How does a small helical protein settle against a surface where lysines and arginines lie among exposed nonpolar side chains? Charged groups need partners or water, while oily groups favor burial, and a binder has to accommodate both at close quarters. That is the problem posed by this site on a bacterial TIGR02757 family protein.

Target sequence: MKANKNKLDSLYKKYNKKSLVTPDPLQFLYNYPDLKDREIAGLIAACFAYGNVKQIIKTVGFILSKMDGPYSFLMSGGGKEFNKTFKGFKYRFTTEEQLVNFLTAIKNTIKKYGSLQNCFLVCYDERHLNIEEALRGFARELRSYGPVGTLVPDPDKKSALKRLNLFLRWMVRKDEVDPGGWDKINPAKLIVPLDVHMHRLARMLGLTARNQADMKTAVEISASFAVFCKHDPIKYDFCITRFGIRDDMDKAEIEK

Starting minibinder, 81 residues: EKVELTDEQYEFLEMLDDALRYYKADKDTIEAMDFVMDVAFPPDATKEEQLKALKRLEKELRKDFPEYAKRIKALIKEVES

This is the structural model for those sequences.
Amino acid sequence: MKANKNKLDSLYKKYNKKSLVTPDPLQFLYNYPDLKDREIAGLIAACFAYGNVKQIIKTVGFILSKMDGPYSFLMSGGGKEFNKTFKGFKYRFTTEEQLVNFLTAIKNTIKKYGSLQNCFLVCYDERHLNIEEALRGFARELRSYGPVGTLVPDPDKKSALKRLNLFLRWMVRKDEVDPGGWDKINPAKLIVPLDVHMHRLARMLGLTARNQADMKTAVEISASFAVFCKHDPIKYDFCITRFGIRDDMDKAEIEK
Amino acid sequence: EKVELTDEQYEFLEMLDDALRYYKADKDTIEAMDFVMDVAFPPDATKEEQLKALKRLEKELRKDFPEYAKRIKALIKEVES
Repeated sequence: MKANKNKLDSLYKKYNKKSLVTPDPLQFLYNYPDLKDREIAGLIAACFAYGNVKQIIKTVGFILSKMDGPYSFLMSGGGKEFNKTFKGFKYRFTTEEQLVNFLTAIKNTIKKYGSLQNCFLVCYDERHLNIEEALRGFARELRSYGPVGTLVPDPDKKSALKRLNLFLRWMVRKDEVDPGGWDKINPAKLIVPLDVHMHRLARMLGLTARNQADMKTAVEISASFAVFCKHDPIKYDFCITRFGIRDDMDKAEIEK
Repeated sequence: EKVELTDEQYEFLEMLDDALRYYKADKDTIEAMDFVMDVAFPPDATKEEQLKALKRLEKELRKDFPEYAKRIKALIKEVES
């Protein structure tokens, strides 16, 4: 089977629906109309997006429930307050120490740059093919405030940085599903969040022949989508991956 | 004694967890994977507990996921050293 624009656009129109989001950690961003809160909530939700979706939602919901507004909580608190609030925290490989360091990284990044978007913009360059260098710079800053484990993978390795690319999709794109707010970044430069579902679908659709789910493959798939939509190549991510996530959707529809 | 995995090794385990759910692996395989993800790596697990969990997972993977089982076997050797 081979992808074509008409099929992809039809899938987008049919399945890019807010009603198809839940259960998904994206759902938390809809609770934060203020960008100062939404970018923090979005980063937390994306970086914890590993494991079973119900457990992800429970864990992200727990973390956010301890904050009286994410921005206010982070800016008014420090390491001692974060340790007290999240004492005993554990989720999969993520420890209390890693969560506290991650929150400290977010706080200090916002203090230094004014916002997470401003931090991302430090290495962002319209002359670059895509956001890869900006994404790596953003990850490097977040990792500079102490160990964060796999919440933010090492940007100097071959990782596709899928959870950070998911965060960028949510914050940069604005449509019925993606809430947006990072208006200074061009959606055409985004890189697909490359997980098992997207990689399998991309190979089936002829968008890549690569077996490795690394950054090079994510970039190749994104360039292939750009053939069908130069201005917004990542628009197809949500609608085509729903078949791999939702039990109520027929995979045969995408495979035709 | 505890063994800290590399970022790449943790990413492999995270990808494997996603893949087993996507491919609807049987209950015993999912439970072995959950034990690795939830119990066998920091902060409290011993090397012996880590190896036991990985060996259980490797065994469960052999039937339906032999290439993943091979990669877990390689990880076991890294933890043993």

All structures and binding outcomes here are computational estimates, and none has been measured. Each variant is made from the best design so far, called the reference, and compared with it.

## Variant 1: D17E

Problem: In the binder's first helix, D17 forms a salt bridge with target R92. With D17E, would the binder be expected to hold on more firmly?

Solution: No, less firmly. E17 keeps the bridge and reaches target G51, but binder D7, E8 and E11 lose their respective contacts with target R143, K157 and P153. The longer side chain may nudge the helix out of position.

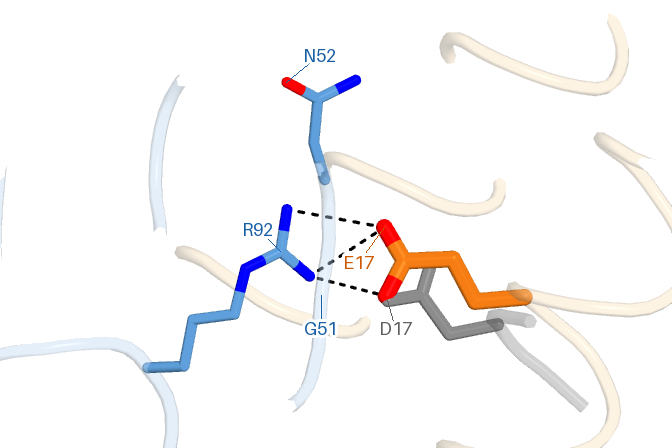
D17E, with the old side chain in gray, the new one in orange, and target G51, N52 and R92 in blue. Throughout, dashed lines are the polar contacts of just the one model drawn; the text counts only contacts that most of the models share.

## Variant 2: R21Y

Problem: Binder R21, in helix 1, rests against target N52, near the like charge of target R92. Does R21Y improve predicted binding, or is it a liability?

Solution: Neither; it's neutral, and the reference stands. Y21 still meets N52 and removes the repulsion. That relief is perhaps offset as binder E8, E11 and Y22 part from target K157, P153 and R200.

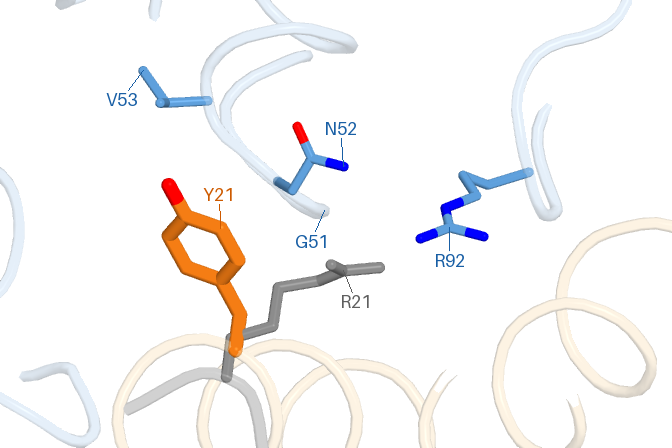
R21Y beside target G51, N52, V53 and R92.

## Variant 3: Y10W

Problem: Binder Y10, in helix 1, lies against target F93 and T150. Is the Y10W variant modelled as a weaker or stronger partner?

Solution: Far weaker, it appears. No reliable bound arrangement emerges, so there are no new contacts to inspect. Tryptophan's double ring may be too bulky for this space.

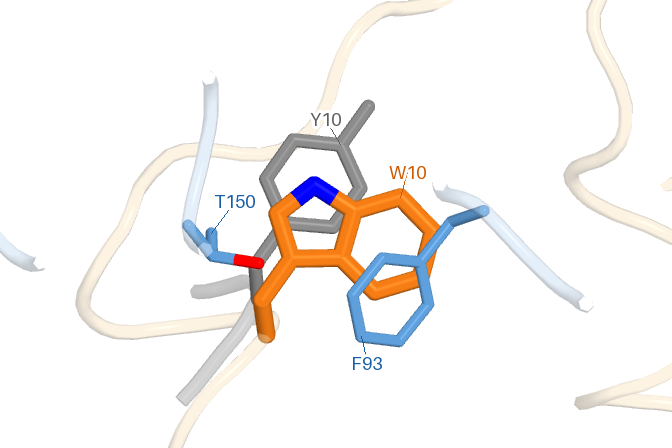
Y10W with target F93 and T150.

## Variant 4: F41I

Problem: From helix 2, binder F41 also touches target F93. How would predicted binding shift if the binder took on F41I?

Solution: It would likely weaken. I41 still touches F93, but binder M37 loses target Y50, and a new salt bridge from binder D44 to target K90 does not compensate. A flat ring probably fits against F93 better than a branched side chain.

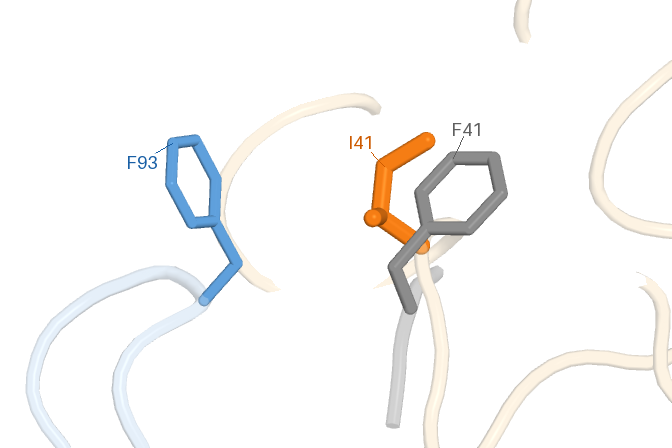
F41I next to target F93.

## Variant 5: Y10K and R21Y

Problem: Binder Y10 contacts target F93 and T150, while binder R21 contacts target N52. With Y10K and R21Y together, would the modelled grip be firmer?

Solution: No, it would be looser. K10 keeps both neighbors and Y21 adds target V53, but the binder shifts. Its D17 meets target G51, while contacts with target R143, K157 and P153 disappear. Since R21Y alone is neutral, suspicion falls on lysine, which puts a charge where a ring lay against F93.

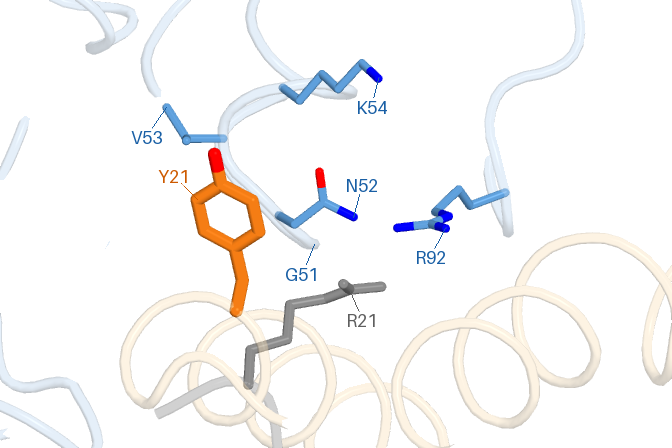
The R21Y change among target G51, N52, V53, K54 and R92.

## Variant 6: E11L and P42A

Problem: Binder E11, in helix 1, touches target P153 and hydrogen-bonds to S159. Binder P42, in a loop, grazes target K90 and T95. Does pairing E11L with P42A improve computed binding, or is it a liability?

Solution: It improves binding, and this variant becomes the reference. L11 nestles against target T150 and P153, while A42 only brushes K90. The S159 hydrogen bond goes, as does binder D17's bridge to target R92. Leucine plausibly suits this largely nonpolar patch, though the variant cannot separate the two changes.

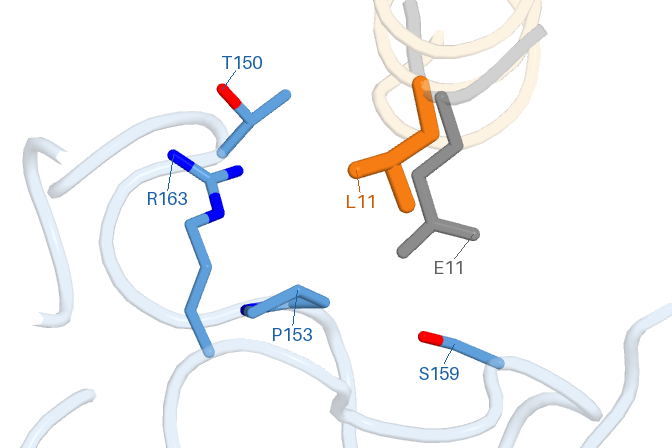
E11L with target T150, P153, S159 and R163.

## Variant 7: D18P and D38L

Problem: Binder D18, in helix 1, pairs with target K162. Binder D38, in helix 2, pairs with target R92 and has a backbone hydrogen bond with K90. Is the D18P and D38L variant predicted to be a weaker or stronger partner?

Solution: Much weaker, it appears, with no dependable placement on the target. Two acids that complemented positive charges are gone, and proline may also distort helix 1. Either change could be responsible.

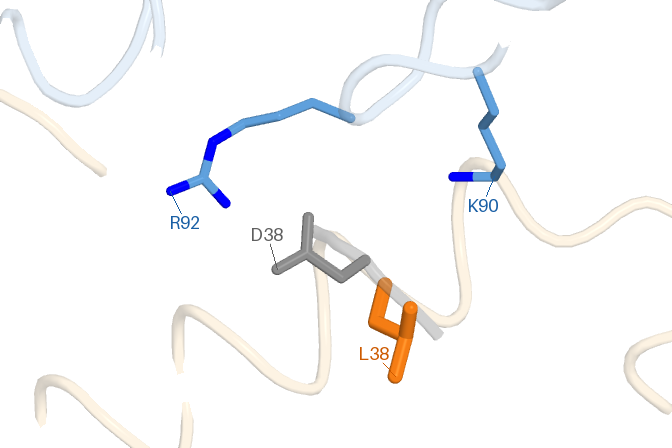
D38L near target K90 and R92, with the variant laid onto the earlier design's pose.

## Variant 8: F41Y and P43D

Problem: Binder F41 leans on target F93, and P43 in the following loop skims target K90. How would modelled binding shift with F41Y and P43D?

Solution: It would likely weaken sharply, and the bound geometry becomes uncertain. The added hydroxyl might be buried without a partner, or losing proline might loosen the loop; the pair leaves this unresolved.

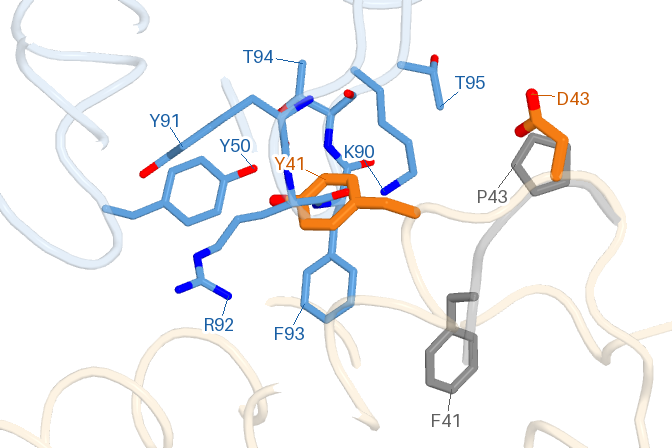
F41Y and P43D superimposed on the earlier design's pose, with target Y50 and K90 through T95.

## Variant 9: D18E

Problem: Binder D18 forms a salt bridge with target K162. Given D18E, would the binder be predicted to hold the target more firmly?

Solution: Yes, more firmly, and E18 joins the reference. It keeps the bridge and lies against target D195 and V196, despite D195's like charge. The extra methylene may allow closer packing in this setting.

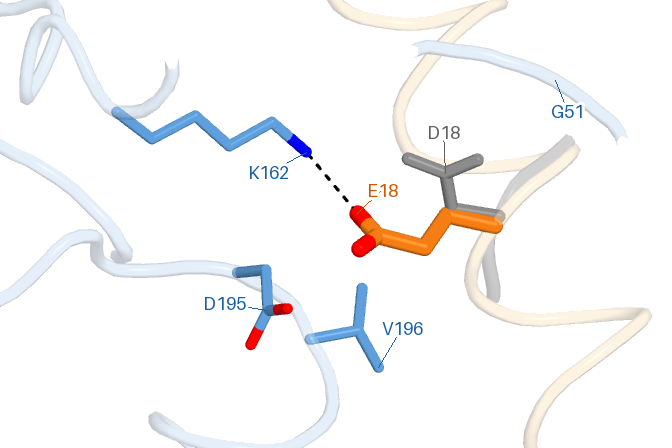
D18E beside target G51, K162, D195 and V196.

## Variant 10: L11H

Problem: Binder L11 covers target T150 and P153. Is L11H expected to improve binding, or is it a liability?

Solution: It's a severe liability. H11 loses both contacts and only just reaches target S159. Binder Y10 regains T150, while binder D7 approaches the like charge of target D154. The more polar, rigid histidine apparently cannot reproduce leucine's nonpolar fit.

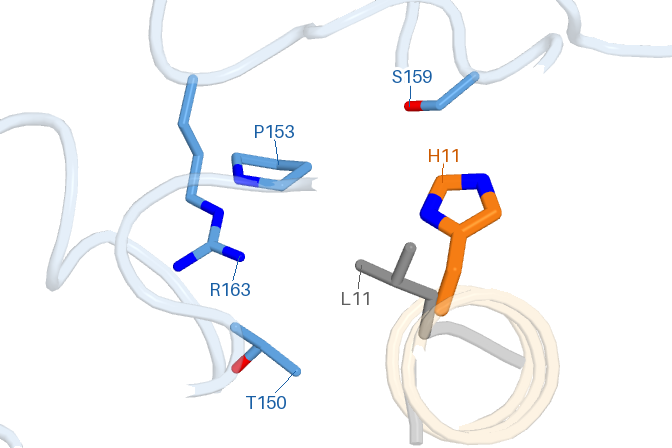
L11H among target T150, P153, S159 and R163.

## Variant 11: L11E and E18D

Problem: Binder L11 sits on target T150 and P153, and binder E18 meets target K162, D195 and V196. Do L11E and E18D, both starting residues, make a weaker or stronger partner in the prediction?

Solution: Far weaker, it appears. E11 hydrogen-bonds to target S159 but lacks leucine's packing, while D18 retains K162 and V196. Binder Y10 gains T150, and binder P43 loses target K90. Given the L11H result, position 11 is the likelier cause, although it is not isolated here.

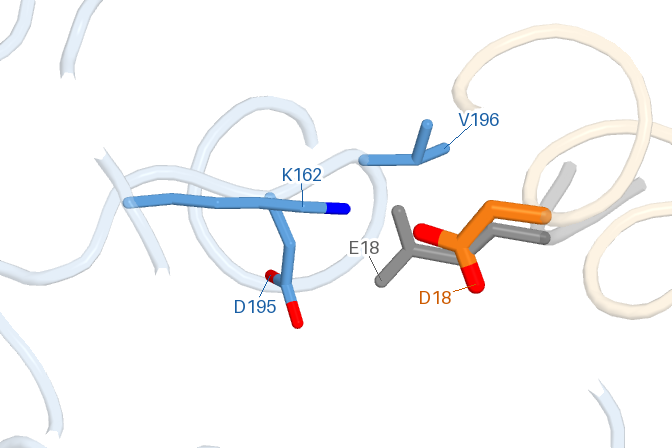
The E18D change with target K162, D195 and V196.

## Variant 12: M37A

Problem: Binder M37, in helix 2, presses against target Y50, R92 and F93. How would computed binding shift with M37A?

Solution: It would probably strengthen, and the change is carried forward. A37 gives up Y50 but keeps R92 and F93, and takes over the backbone hydrogen bond with target K90 from binder D38. Binder V36 now reaches F93 too. The smaller side chain may let helix 2 settle closer to this target loop.

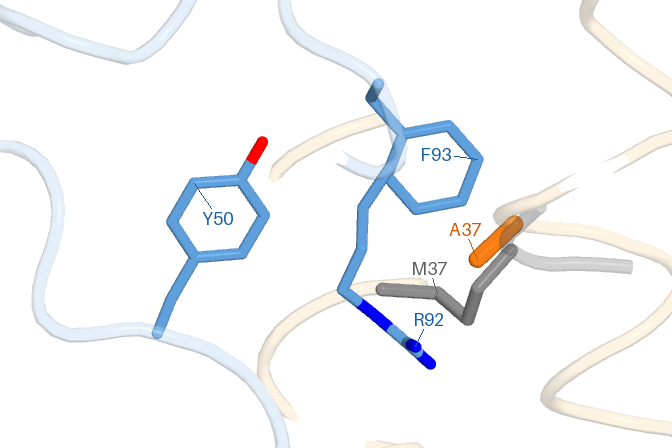
M37A facing target Y50, R92 and F93.

## Variant 13: A42E

Problem: In the reference, binder loop residue A42 rests on target K90. Would A42E give a firmer predicted hold?

Solution: No, about as firm as before, so A42 stays. E42 makes only glancing contact with K90, and binder P43 loses its contact there. No salt bridge appears, perhaps because both charges remain well solvated.

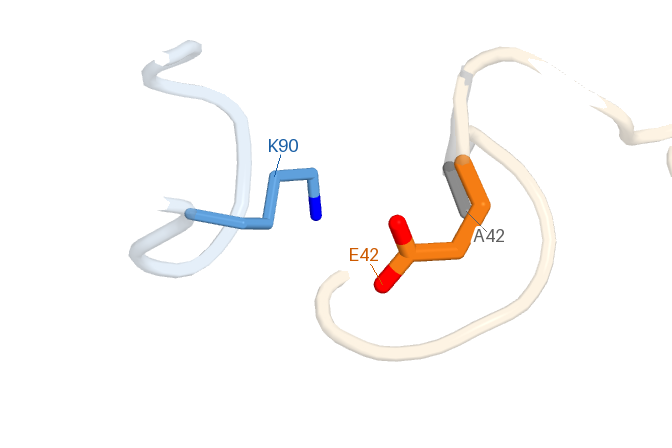
A42E near target K90.

## Variant 14: A19Y

Problem: Binder A19, in helix 1, touches target V196. Does A19Y help modelled binding, or hinder it?

Solution: Neither; it's neutral and is not kept. Y19 touches V196, but binder M15 no longer does. The larger residue seems to trade one contact for another.

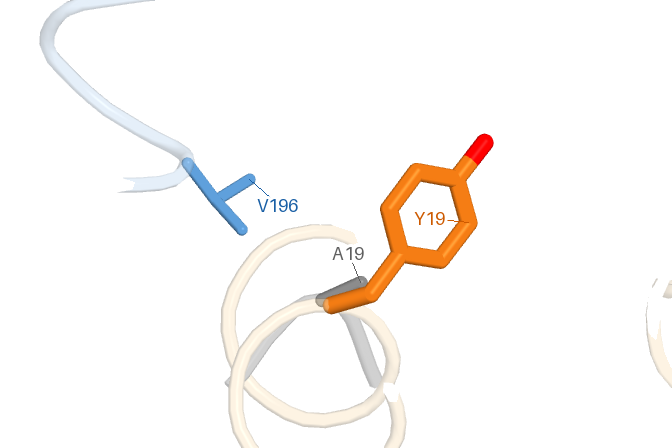
A19Y beside target V196.

## Variant 15: E8T

Problem: Binder E8, early in helix 1, lies along target K157. Is the E8T variant expected to be a weaker or stronger partner?

Solution: Apparently neither, so the reference keeps E8. T8 has no lasting target contact, while binder Y23 meets target R200 and binder D38 regains its backbone hydrogen bond with target K90. The K157 contact may be dispensable, or those gains may balance its loss.

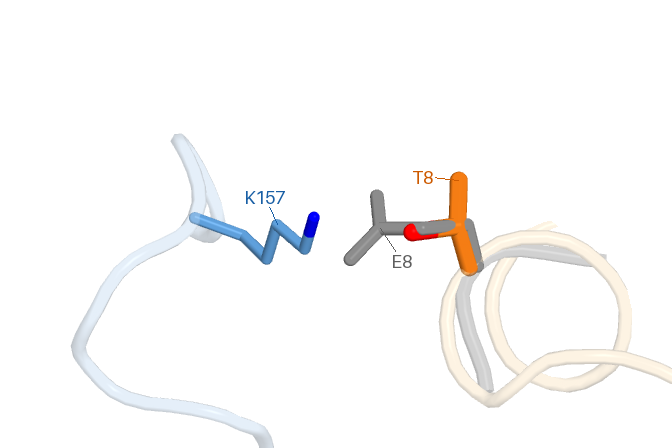
E8T with target K157.

## Variant 16: E18D and L51I

Problem: Binder E18 bridges to target K162 and touches D195 and V196, whereas binder L51, in helix 3, has no persistent target contact. How would predicted binding shift with E18D and L51I?

Solution: It would probably not shift, and the reference is unchanged. D18 keeps only the bridge, I51 stays off the interface, and binder Y23 gains target R200. The contacts do not clearly explain why undoing D18E is tolerated; glutamate's advantage may depend on the surrounding sequence.

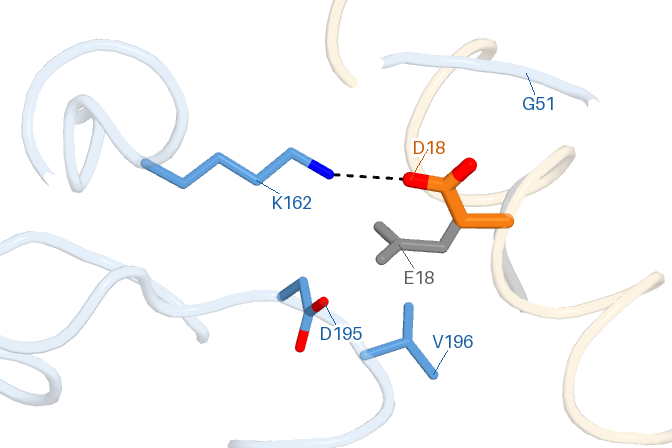
E18D among target G51, K162, D195 and V196.

## What this target wants

The best design carries E11L, D18E, M37A and P42A. Its predicted binding is far better than the starting design's, and its interface is modelled with confidence.

Final sequence: EKVELTDEQYLFLEMLDEALRYYKADKDTIEAMDFVADVAFAPDATKEEQLKALKRLEKELRKDFPEYAKRIKALIKEVES

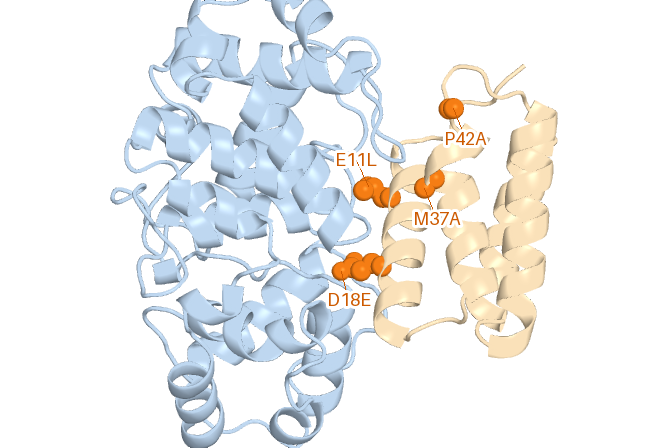
The whole final complex, with the target in pale blue, the binder in pale orange, and side chains that differ from the start as orange spheres.

The predictions favor a binder that meets the target's positive charges with acids: binder D7 faces target R143, E14 faces R163, E18 faces K162, and D17, D34 and D38 surround R92. Most of these pairs are not tested individually. Position 17 prefers aspartate to glutamate, while at 18 glutamate does at least as well as aspartate.

Among those charges, the predictions favor well-fitted nonpolar contacts. Binder position 11 does best with leucine against target T150 and P153. Around target F93, the preferred binder residues are tyrosine at 10, phenylalanine at 41 and a small alanine at 37. The single changes tried at binder positions 8, 19, 21 and 42 make little difference.

The modelled results argue against histidine or glutamate at 11, tryptophan and probably lysine at 10, and isoleucine at 41. They also disfavor D18P with D38L, and F41Y with P43D, although those changes can be judged only as pairs.